# Designing a nanobody against ZapC

The target was the cell division protein ZapC from Pseudoalteromonas.

Target sequence: MFWGFFDIMLQAGKDWRWLTCKERNRLVLYVESTREELVMPYKTRQLTQAAIEGSCFSLEDAALYEQICHYLSAFSIWSEGEIAVIALHATAAKLHLKPVLAKSWFFKPYQGHTPSTEAIITLNSQKQSGQFLIIECGNDASVCMCLEHQMQLDDNFALSRFETIKVLNDRVNPILINQSQLKRA

Starting nanobody, numbered sequentially rather than by an antibody scheme: QVQLVESGGGLVQAGGSLRLSCAASERTLSRYSVGWFRQAPGKEREFVAAIGASGDFIDYADSVKGRFTISRDNNKNTISLQMNSLKPEDTAVYYCAATRGSFVTYFEYGYDHWGQGTQVTVSS

The predicted pose of the binder on its target:
């Protein structure tokens, strides 16, 4: 990978910070130099105590963000801006949210796939199929971040983009991407 | 402070096109990310499209991808939503929304300023 405008945007900003917005009761990525805020869907009750108190965008945050950006850039699906926003939400969700219990009953079982961390996968509800990013892969279950703008799970429940759900690994399907959507990966 | 006004709504037959515009009174939107949302009767407001302040960051809801195009005017006072191949399911009140920043956001709570909405009706 050589340097260009595209690759410059996939590097973590040195002036990024985590904070919470009291009015919105949500996690925010704050850019100090421009005073810009990216408001995330994660409410204060979902956050670790350190995240509620606010913190620097650490070396661990930056490493994960850039790792996810590199992975996502292998696909011809997303613009640089989309990649950055997806990776920021995945970083927040992996490093700054409290653990959750599995809620696998929404999804159809699937055999023959072993999920891996930071892989894009498919989950199939009774209503639709959707793409998710695995942000944490355990022996029996994985935490998946929704990439659909909305994913209907059943008649009563839907996930919005970047919301997370933990599922048993036997619900995870491989990604369905044809070769025209891959770059040089 | 930032008053947004939508225009370009109306009645159109299925398969037709409309162009919506969003403008701010007394100031430019050049430092603002702008999103379009829509609300059909009895449904929640949903994301349609967004464009970042630089114009490089663009995203669309899956239901409109390939049919709708968001763009900035050259003088950067208006944001347009070109809507092609319209379907009856596109019938809704369309709202523009703005917030300062480079990143696009998909969530209504991420926007500080909202227009009053413009009605789009697509007949079969």
């Amino acid at each position: 990978m050589f340097w260009g405008f595209f690759d410059i945007m996939l590097q973590a900003g040195k002036d990024w910070r985590w904070l919470t917005c009291k009015e919105r009761n949500r996690l925010v990525l704050y850019v100090e130099s421009t005073r810009e805020e990216l408001v995330m869907p994660y409410k204060t009750r979902q956050l670790t105590q350190a995240a509620i108190e606010g913190s620097c965008f650490s070396l661990e945050d930056a490493a994960l963000y850039e790792q996810i950006c590199h992975y996502l850039s292998a696909f011809s699906i997303w613009s640089e801006g989309e990649i950055a926003v997806i990776a920021l939400h995945a970083t927040a969700a992996k490093l700054h949210l409290k653990p959750v219990l599995a809620k696998s009953w929404f999804f159809k079982p699937y055999q023959g796939h072993t999920p891996s961390t930071e892989a894009i996968i498919t989950l199939n509800s009774q209503k639709q199929s959707g793409q998710f990013l695995i942000i944490e892969c355990g022996n029996d279950a994985s935490v998946c971040m929704c990439l659909e703008h909305q994913m209907q799970l059943d008649d009563n429940f839907a996930l919005s983009r970047f919301e997370t759900i933990k599922v048993l690994n036997d619900r995870v399907n491989p990604i369905l991407i044809n070769q025209s959507q891959l770059k040089r990966a | 402070q930032v008053q947004l006004v939508e225009s370009g709504g109306g009645l159109v037959q299925a398969g037709g096109s409309l162009r919506l515009s969003c403008a701010a009174s007394e100031r430019t939107l050049s430092r603002y990310s702008v999103g379009w949302f829509r609300q059909a009767p009895g449904k929640e407001r949903e994301f349609v499209a967004a464009i970042g302040a630089s114009g490089d960051f663009i995203d669309y809801a899956d239901s409109v991808k390939g049919r709708f195009t968001i763009s900035r005017d050259n003088n950067k006072n208006t944001i347009s939503l070109q809507m092609n191949s319209l379907k009856p399911e596109d019938t809704a009140v369309y709202y523009c929304a703005a917030t300062r920043g480079s990143f696009v956001t998909y969530f209504e709570y991420g926007y500080d300023h909202w227009g009053q909405g413009t009605q789009v009706t697509v007949s079969s």

All structures and binding effects described here are model predictions, not experimental findings.

## 1. Candidate S102->R/F103->W/G110->A

All three edits lay in the binder's CDR3 loop. S102 had hydrogen-bonded to target E36, F103 had rested on target L29, L38, V85 and L88, and G110 had grazed V39. Against the starting design, this candidate likely won on binding by a wide margin, and it became the current lead.

R102 kept the backbone hydrogen bond to E36 and added a salt bridge. W103 retained the phenylalanine's partners and also reached W16, V31 and E37, while A110 settled against V39. Nearby, binder R100 gained hydrogen bonds to the backbone of T34 and E37. Charge pairing and fuller hydrophobic packing plausibly both helped, though their shares could not be separated.

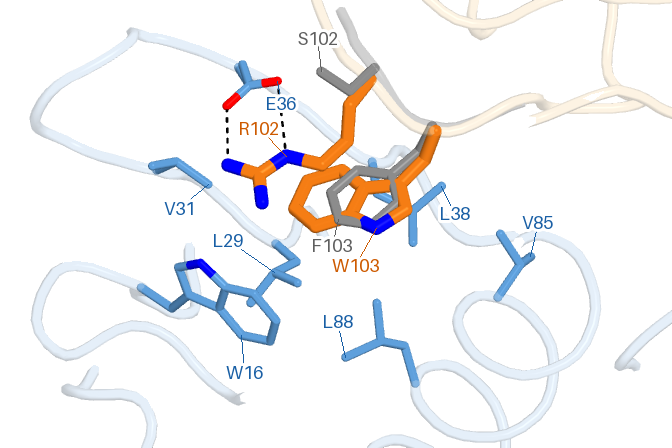
F103->W and S102->R beside target L29, E36, L38, V85 and L88, with old side chains in gray, new ones in orange and target residues in blue. In every panel, a dashed line is a polar contact in that particular model; only those that persist from model to model count as bonds in the text.

## 2. Candidate W103->Y

Binder W103 had occupied a largely hydrophobic patch between the target strands bearing L29, V31 and L38 and the helix bearing V85 and L88. The W103->Y variant's affinity probably sank far below the current lead's.

No reliable bound arrangement emerged. Tyrosine is aromatic too, but its smaller ring and polar hydroxyl may have been a poor match for this broad, greasy surface.

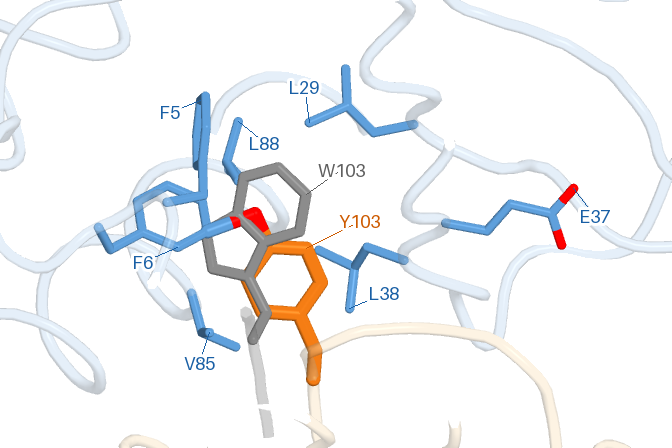
W103->Y shown with target L29, E37, L38, V85 and L88.

## 3. Candidate Y106->K/Y109->A

In CDR3, Y106 had lain against target H149, R161 and F162. Y109 had covered R26 and V39 and made a backbone hydrogen bond to R24. The short version for this pair: likely much worse binding.

The complex could not be modelled with confidence. Two aromatic surfaces disappeared together, and the lysine may have brought positive charge near R161, so either edit could have been responsible.

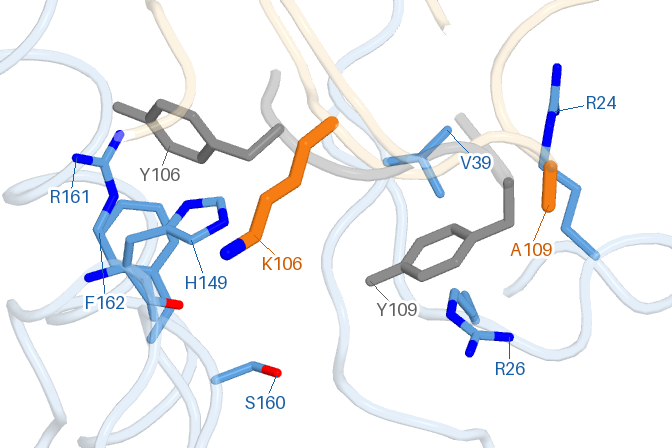
Y106->K/Y109->A shown with target R24, R26, V39, H149, R161 and F162.

## 4. Candidate R100->K/Y106->N

Binder R100 had hydrogen-bonded to the backbone of target T34 and E37 and leaned on R35 despite their shared charge. Y106 had contacted H149, R161 and F162. Put simply, these edits were predicted to make the binder stick less tightly.

K100 only skimmed T34 through E37, and N106 hardly reached H149 and R161. Binder W103 also lost V31 and V85. Lysine preserves charge but not arginine's flat, hydrogen-bonding tip, and asparagine offers no ring for packing; both losses may have mattered.

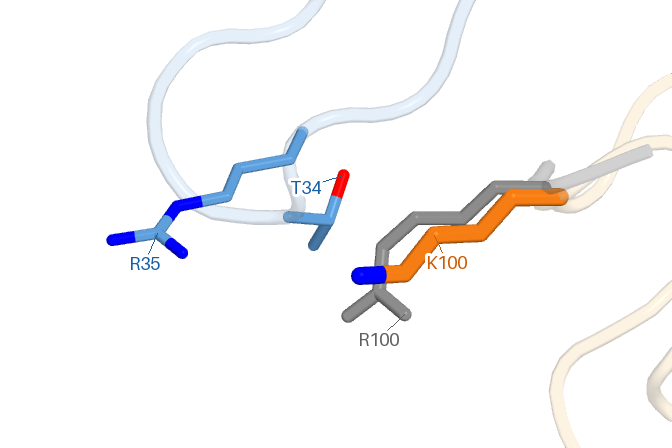
R100->K shown with target T34 and R35.

## 5. Candidate W103->F/Y106->F/F107->Y

Three CDR3 aromatics changed: W103 in the hydrophobic patch, Y106 against target H149, R161 and F162, and F107 against P41 and F162. Against the current lead, this candidate likely lost heavily on binding.

F103 held only L38 and L88. F106 kept the tyrosine's partners, and Y107 touched M40 and P41 while hydrogen-bonding to the R161 backbone. The shrunken footprint at 103 was the most apparent explanation, although that edit was not isolated.

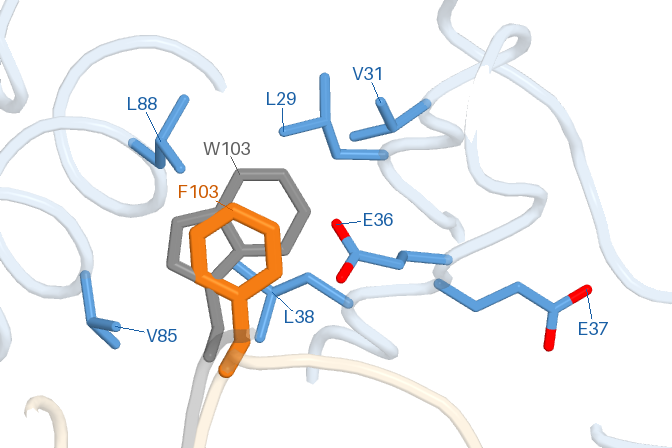
W103->F shown with target L29, V31, L38, V85 and L88.

## 6. Candidate G101->R

Binder G101, in CDR3, had made only glancing contact with target E36. The G101->R variant's affinity probably fell well below the current lead's.

The prediction yielded no trustworthy pose. An arginine near a glutamate looks attractive, but the loop may have needed glycine's small size or backbone freedom at this point.

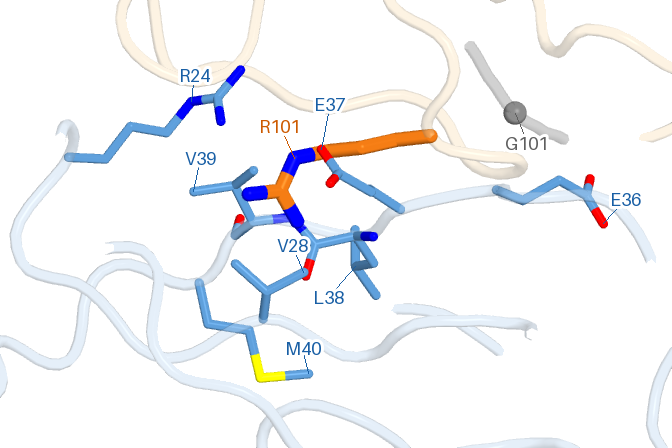
G101->R laid onto the earlier design's pose, with target E36, E37, L38 and V39.

## 7. Candidate T105->Q

In the middle of CDR3, T105 had just brushed target V39. The short version for T105->Q: likely better binding. This candidate became the current lead.

Q105 hydrogen-bonded to the backbone of E37 and V39 and lay against L38. Its longer side chain apparently carried an amide, which can both donate and accept hydrogen bonds, to a strand edge that threonine could not reach. Contacts near the target's N-terminus also shifted, with binder F57 gaining L10 and R102 bonding to the M9 backbone.

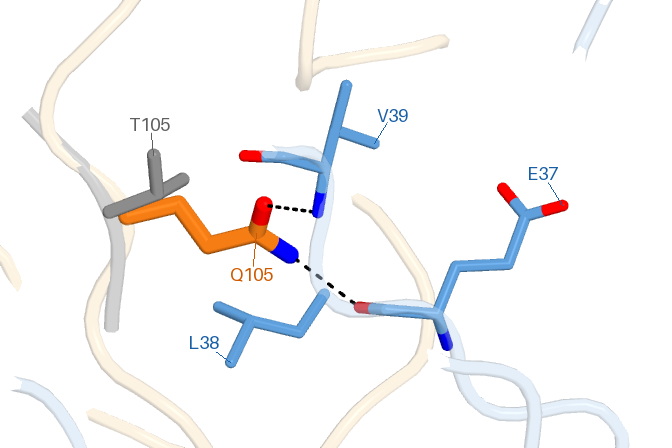
T105->Q shown with target E37, L38 and V39.

## 8. Candidate W103->I

Binder W103 had still spanned target W16, L29, V31, E37, L38, V85 and L88. Put simply, W103->I was expected to make the binder hold on far less tightly.

The binder shifted on the target, and I103 touched only F6. Hydrophobic character alone was evidently not enough. As with tyrosine and phenylalanine, the replacement probably lacked the breadth of tryptophan's fused rings.

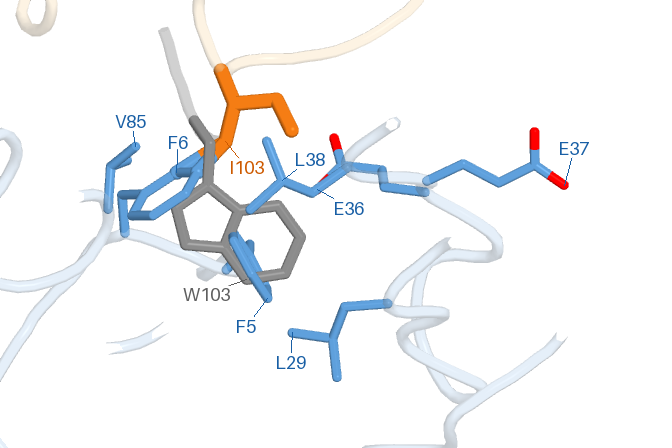
W103->I shown with target F6, L29, L38 and V85.

## 9. Candidate A110->I

The methyl group of binder A110 had sat against target V39. Against the current lead, A110->I likely lost on binding by a large margin.

I110 still met V39 and made a backbone hydrogen bond to R24. Its neighbour Y109, however, lost both its own bond to R24 and its contact with V39, while gaining a hydrogen bond to R26. The branched side chain may have crowded a spot with room for little more than alanine.

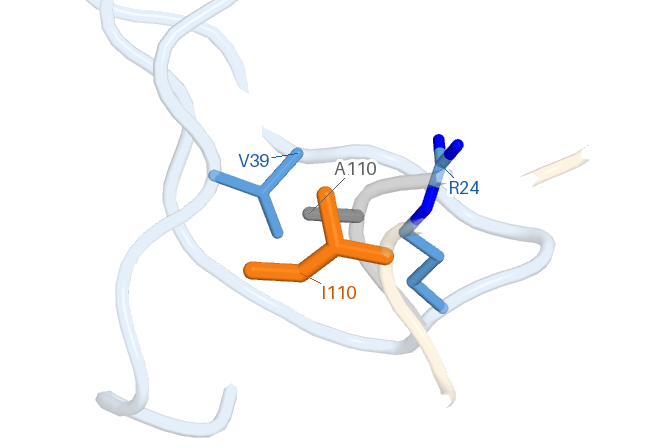
A110->I shown with target R24 and V39.

## 10. Candidate T99->W

Near the start of CDR3, T99 had scarcely touched target R24. The T99->W variant's affinity probably dropped below the current lead's.

W99 made contact with E37, but binder F57 lost L10 and R102 lost its bond to the M9 backbone. A bulky ring here may have nudged the loop out of position, with little to gain from lying against a charged residue.

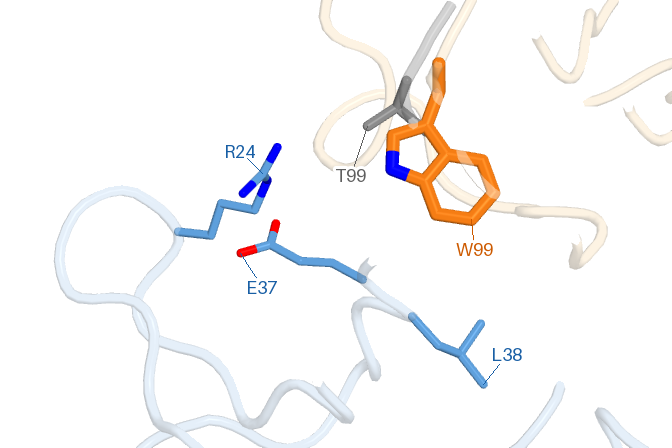
T99->W shown with target R24, E37 and L38.

## 11. Candidate F57->N/W103->V

F57, in CDR2, had rested on target D7, L10 and G81, while W103 had filled the hydrophobic patch. The short version for these edits: likely far weaker binding.

No dependable complex was predicted. Valine at 103 fitted the pattern of smaller residues faring poorly there, so the result said little about asparagine at 57.

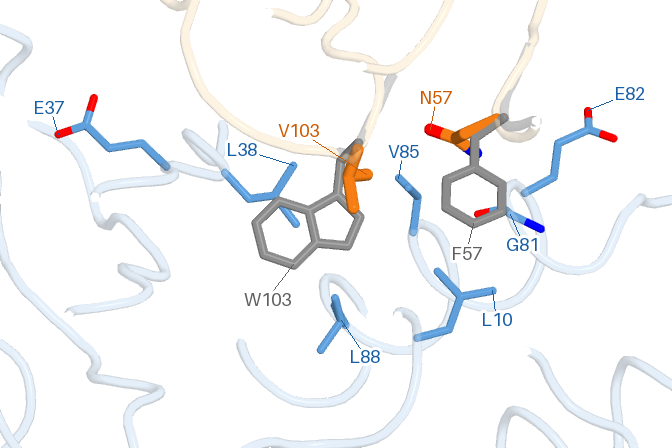
F57->N/W103->V laid onto the earlier design's pose, with target L10, L38, G81, V85 and L88.

## 12. Candidate T99->V/F107->G

Binder T99 had been at the fringe of target R24, and F107 had by now been leaning on R161. Put simply, this pair was predicted to make the binder stick more tightly, and it became the current lead.

Neither V99 nor G107 kept a steady contact with the target. The gains appeared in CDR2, where F57 left L10 and added E82 and V85, and D59 hydrogen-bonded to H149. Removing the ring at 107 may have let the binder seat differently, or valine may have supported the loop. The contacts did not establish which edit helped.

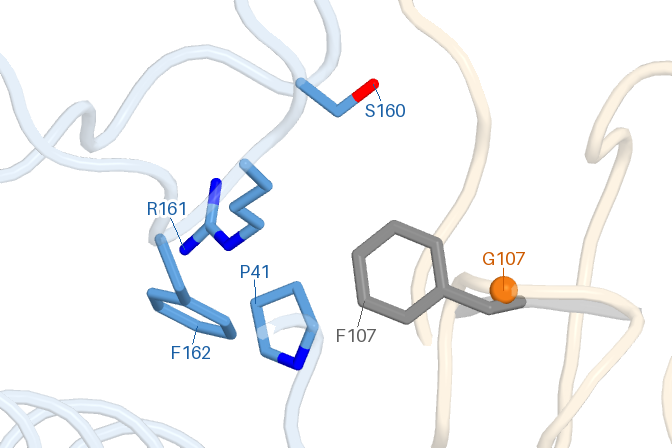
F107->G shown with target P41, S160, R161 and F162.

## 13. Candidate F57->L/R100->Y

Binder F57 had covered G81, E82 and V85 on the target helix. R100 had bonded to the T34 backbone and lain along R35. Against the current lead, this candidate likely lost badly on binding.

L57 reached only G81. Y100 rested on R35 and E36 but made no bond to T34. Removing the like-charge pairing with R35 apparently did not make up for the lost hydrogen bond and reduced helix coverage.

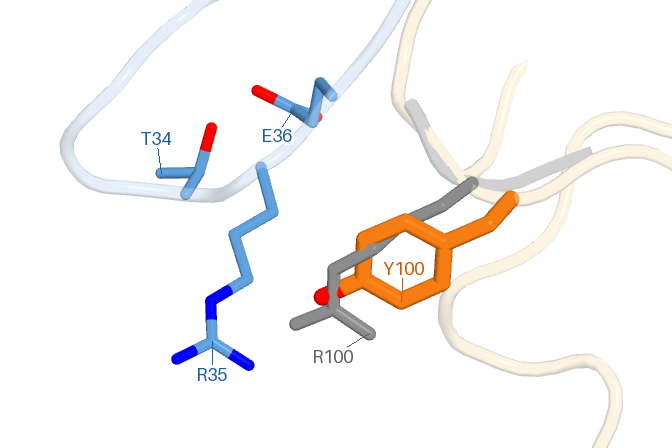
R100->Y shown with target T34, R35 and E36.

## 14. Candidate D59->E/R102->A

D59, in CDR2, had touched and hydrogen-bonded to target H149 while sitting near the similarly charged E82. R102 had formed a salt bridge and a backbone hydrogen bond with E36. This variant's affinity probably sank far beneath the current lead's.

E59 kept the hydrogen bond and the unfavorable charge but no longer packed against H149, and A102 kept only the backbone bond. Binder Y60 also lost its bond to H149, and W103 lost V31. The missing salt bridge was a plausible cause, though the longer acid at 59 may have contributed.

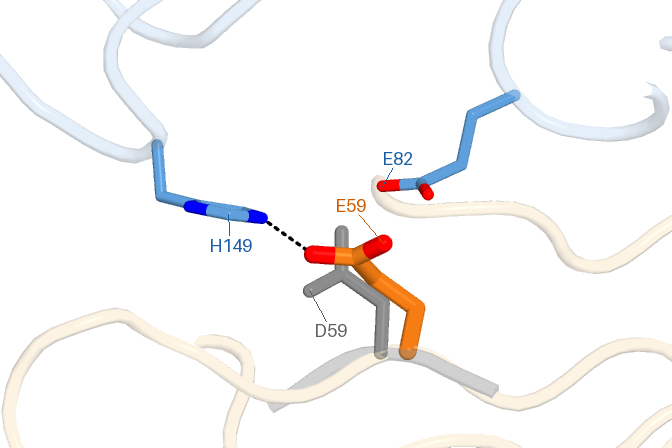
D59->E shown with target E82 and H149.

## 15. Candidate F57->W/W103->F

Binder F57 had lain over target G81, E82 and V85, and W103 over L29, V31, E37, L38, V85 and L88. The short version for this exchange of rings: likely worse binding.

W57 touched G81 and V85 but not E82. F103 stayed with V31, E36, E37 and L38, giving up L29 and the helix residues V85 and L88. The smaller ring again seemed unable to span the patch, and extra bulk at 57 did not rescue the combination.

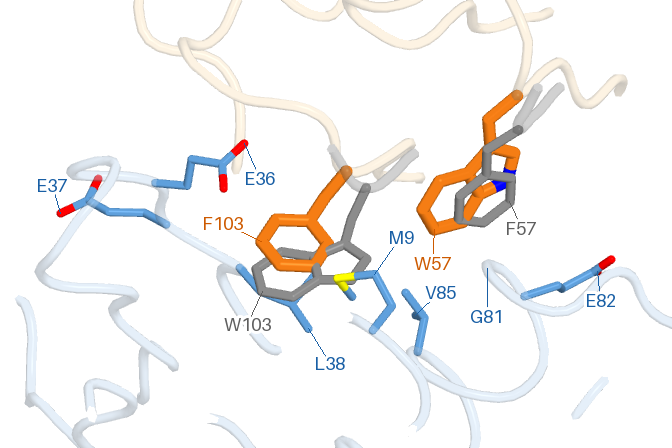
F57->W/W103->F shown with target E36, E37, L38, G81, E82 and V85.

## 16. Candidate R100->Y/Q105->V

Both binder residues had hydrogen-bonded to the target backbone, R100 at T34 and Q105 at E37 and V39. Put simply, these edits were expected to loosen the binder's grip.

Y100 again lay on R35 and E36 without bonding to T34, and V105 only grazed L38 and V39. Like the original threonine, valine was probably too short, and it also had no polar group to offer. The cost could not be divided between the edits.

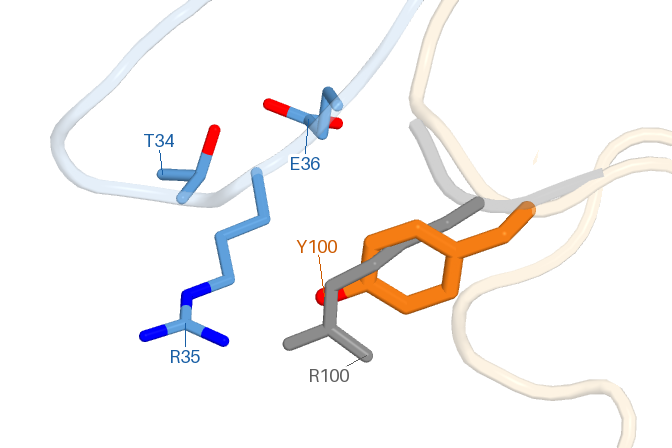
R100->Y shown with target T34, R35 and E36.

## The overall best design

Candidate 12 was the best overall, carrying T99->V/S102->R/F103->W/T105->Q/F107->G/G110->A. It had a confidently modelled interface and was predicted to bind far better than the starting nanobody.

Final sequence: QVQLVESGGGLVQAGGSLRLSCAASERTLSRYSVGWFRQAPGKEREFVAAIGASGDFIDYADSVKGRFTISRDNNKNTISLQMNSLKPEDTAVYYCAAVRGRWVQYGEYAYDHWGQGTQVTVSS

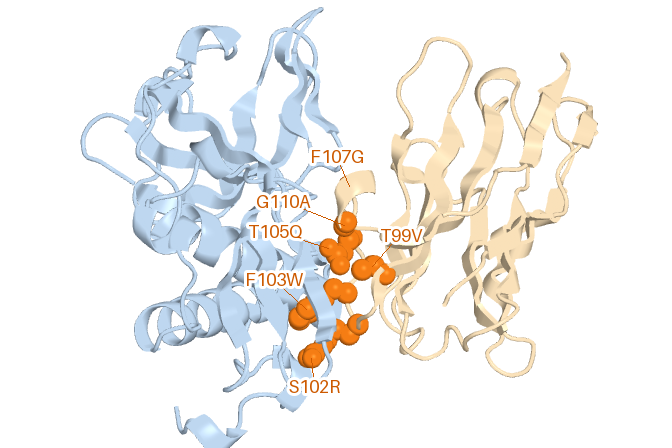
The whole final complex, with the target in pale blue, the binder in pale orange and side chains that differ from the start as orange spheres.

## What this target wants from a binder

The predictions favored, above all, tryptophan at binder position 103, bridging target L29, V31 and L38 to V85 and L88. Beside it they favored glutamine at 105, long and polar enough to bond to the backbone of E37 and V39. Both preferences rested on single edits.

Evidence from combined edits favored arginine at 102 for the E36 salt bridge and arginine at 100 for the T34 backbone. It also supported keeping aromatic rings at the flanks: binder F57 on the G81 to V85 helix, Y106 on H149, R161 and F162, and Y109 on R26 and V39. Binder D59 and Y60 added hydrogen bonds to H149, and D112 paired with R24.

Elsewhere the predictions favored small residues: valine at 99, glycine at 101 and 107, and alanine at 110. They argued against smaller side chains at 103 and against added bulk at 99, 101 or 110, even where a larger residue seemed to offer a new contact.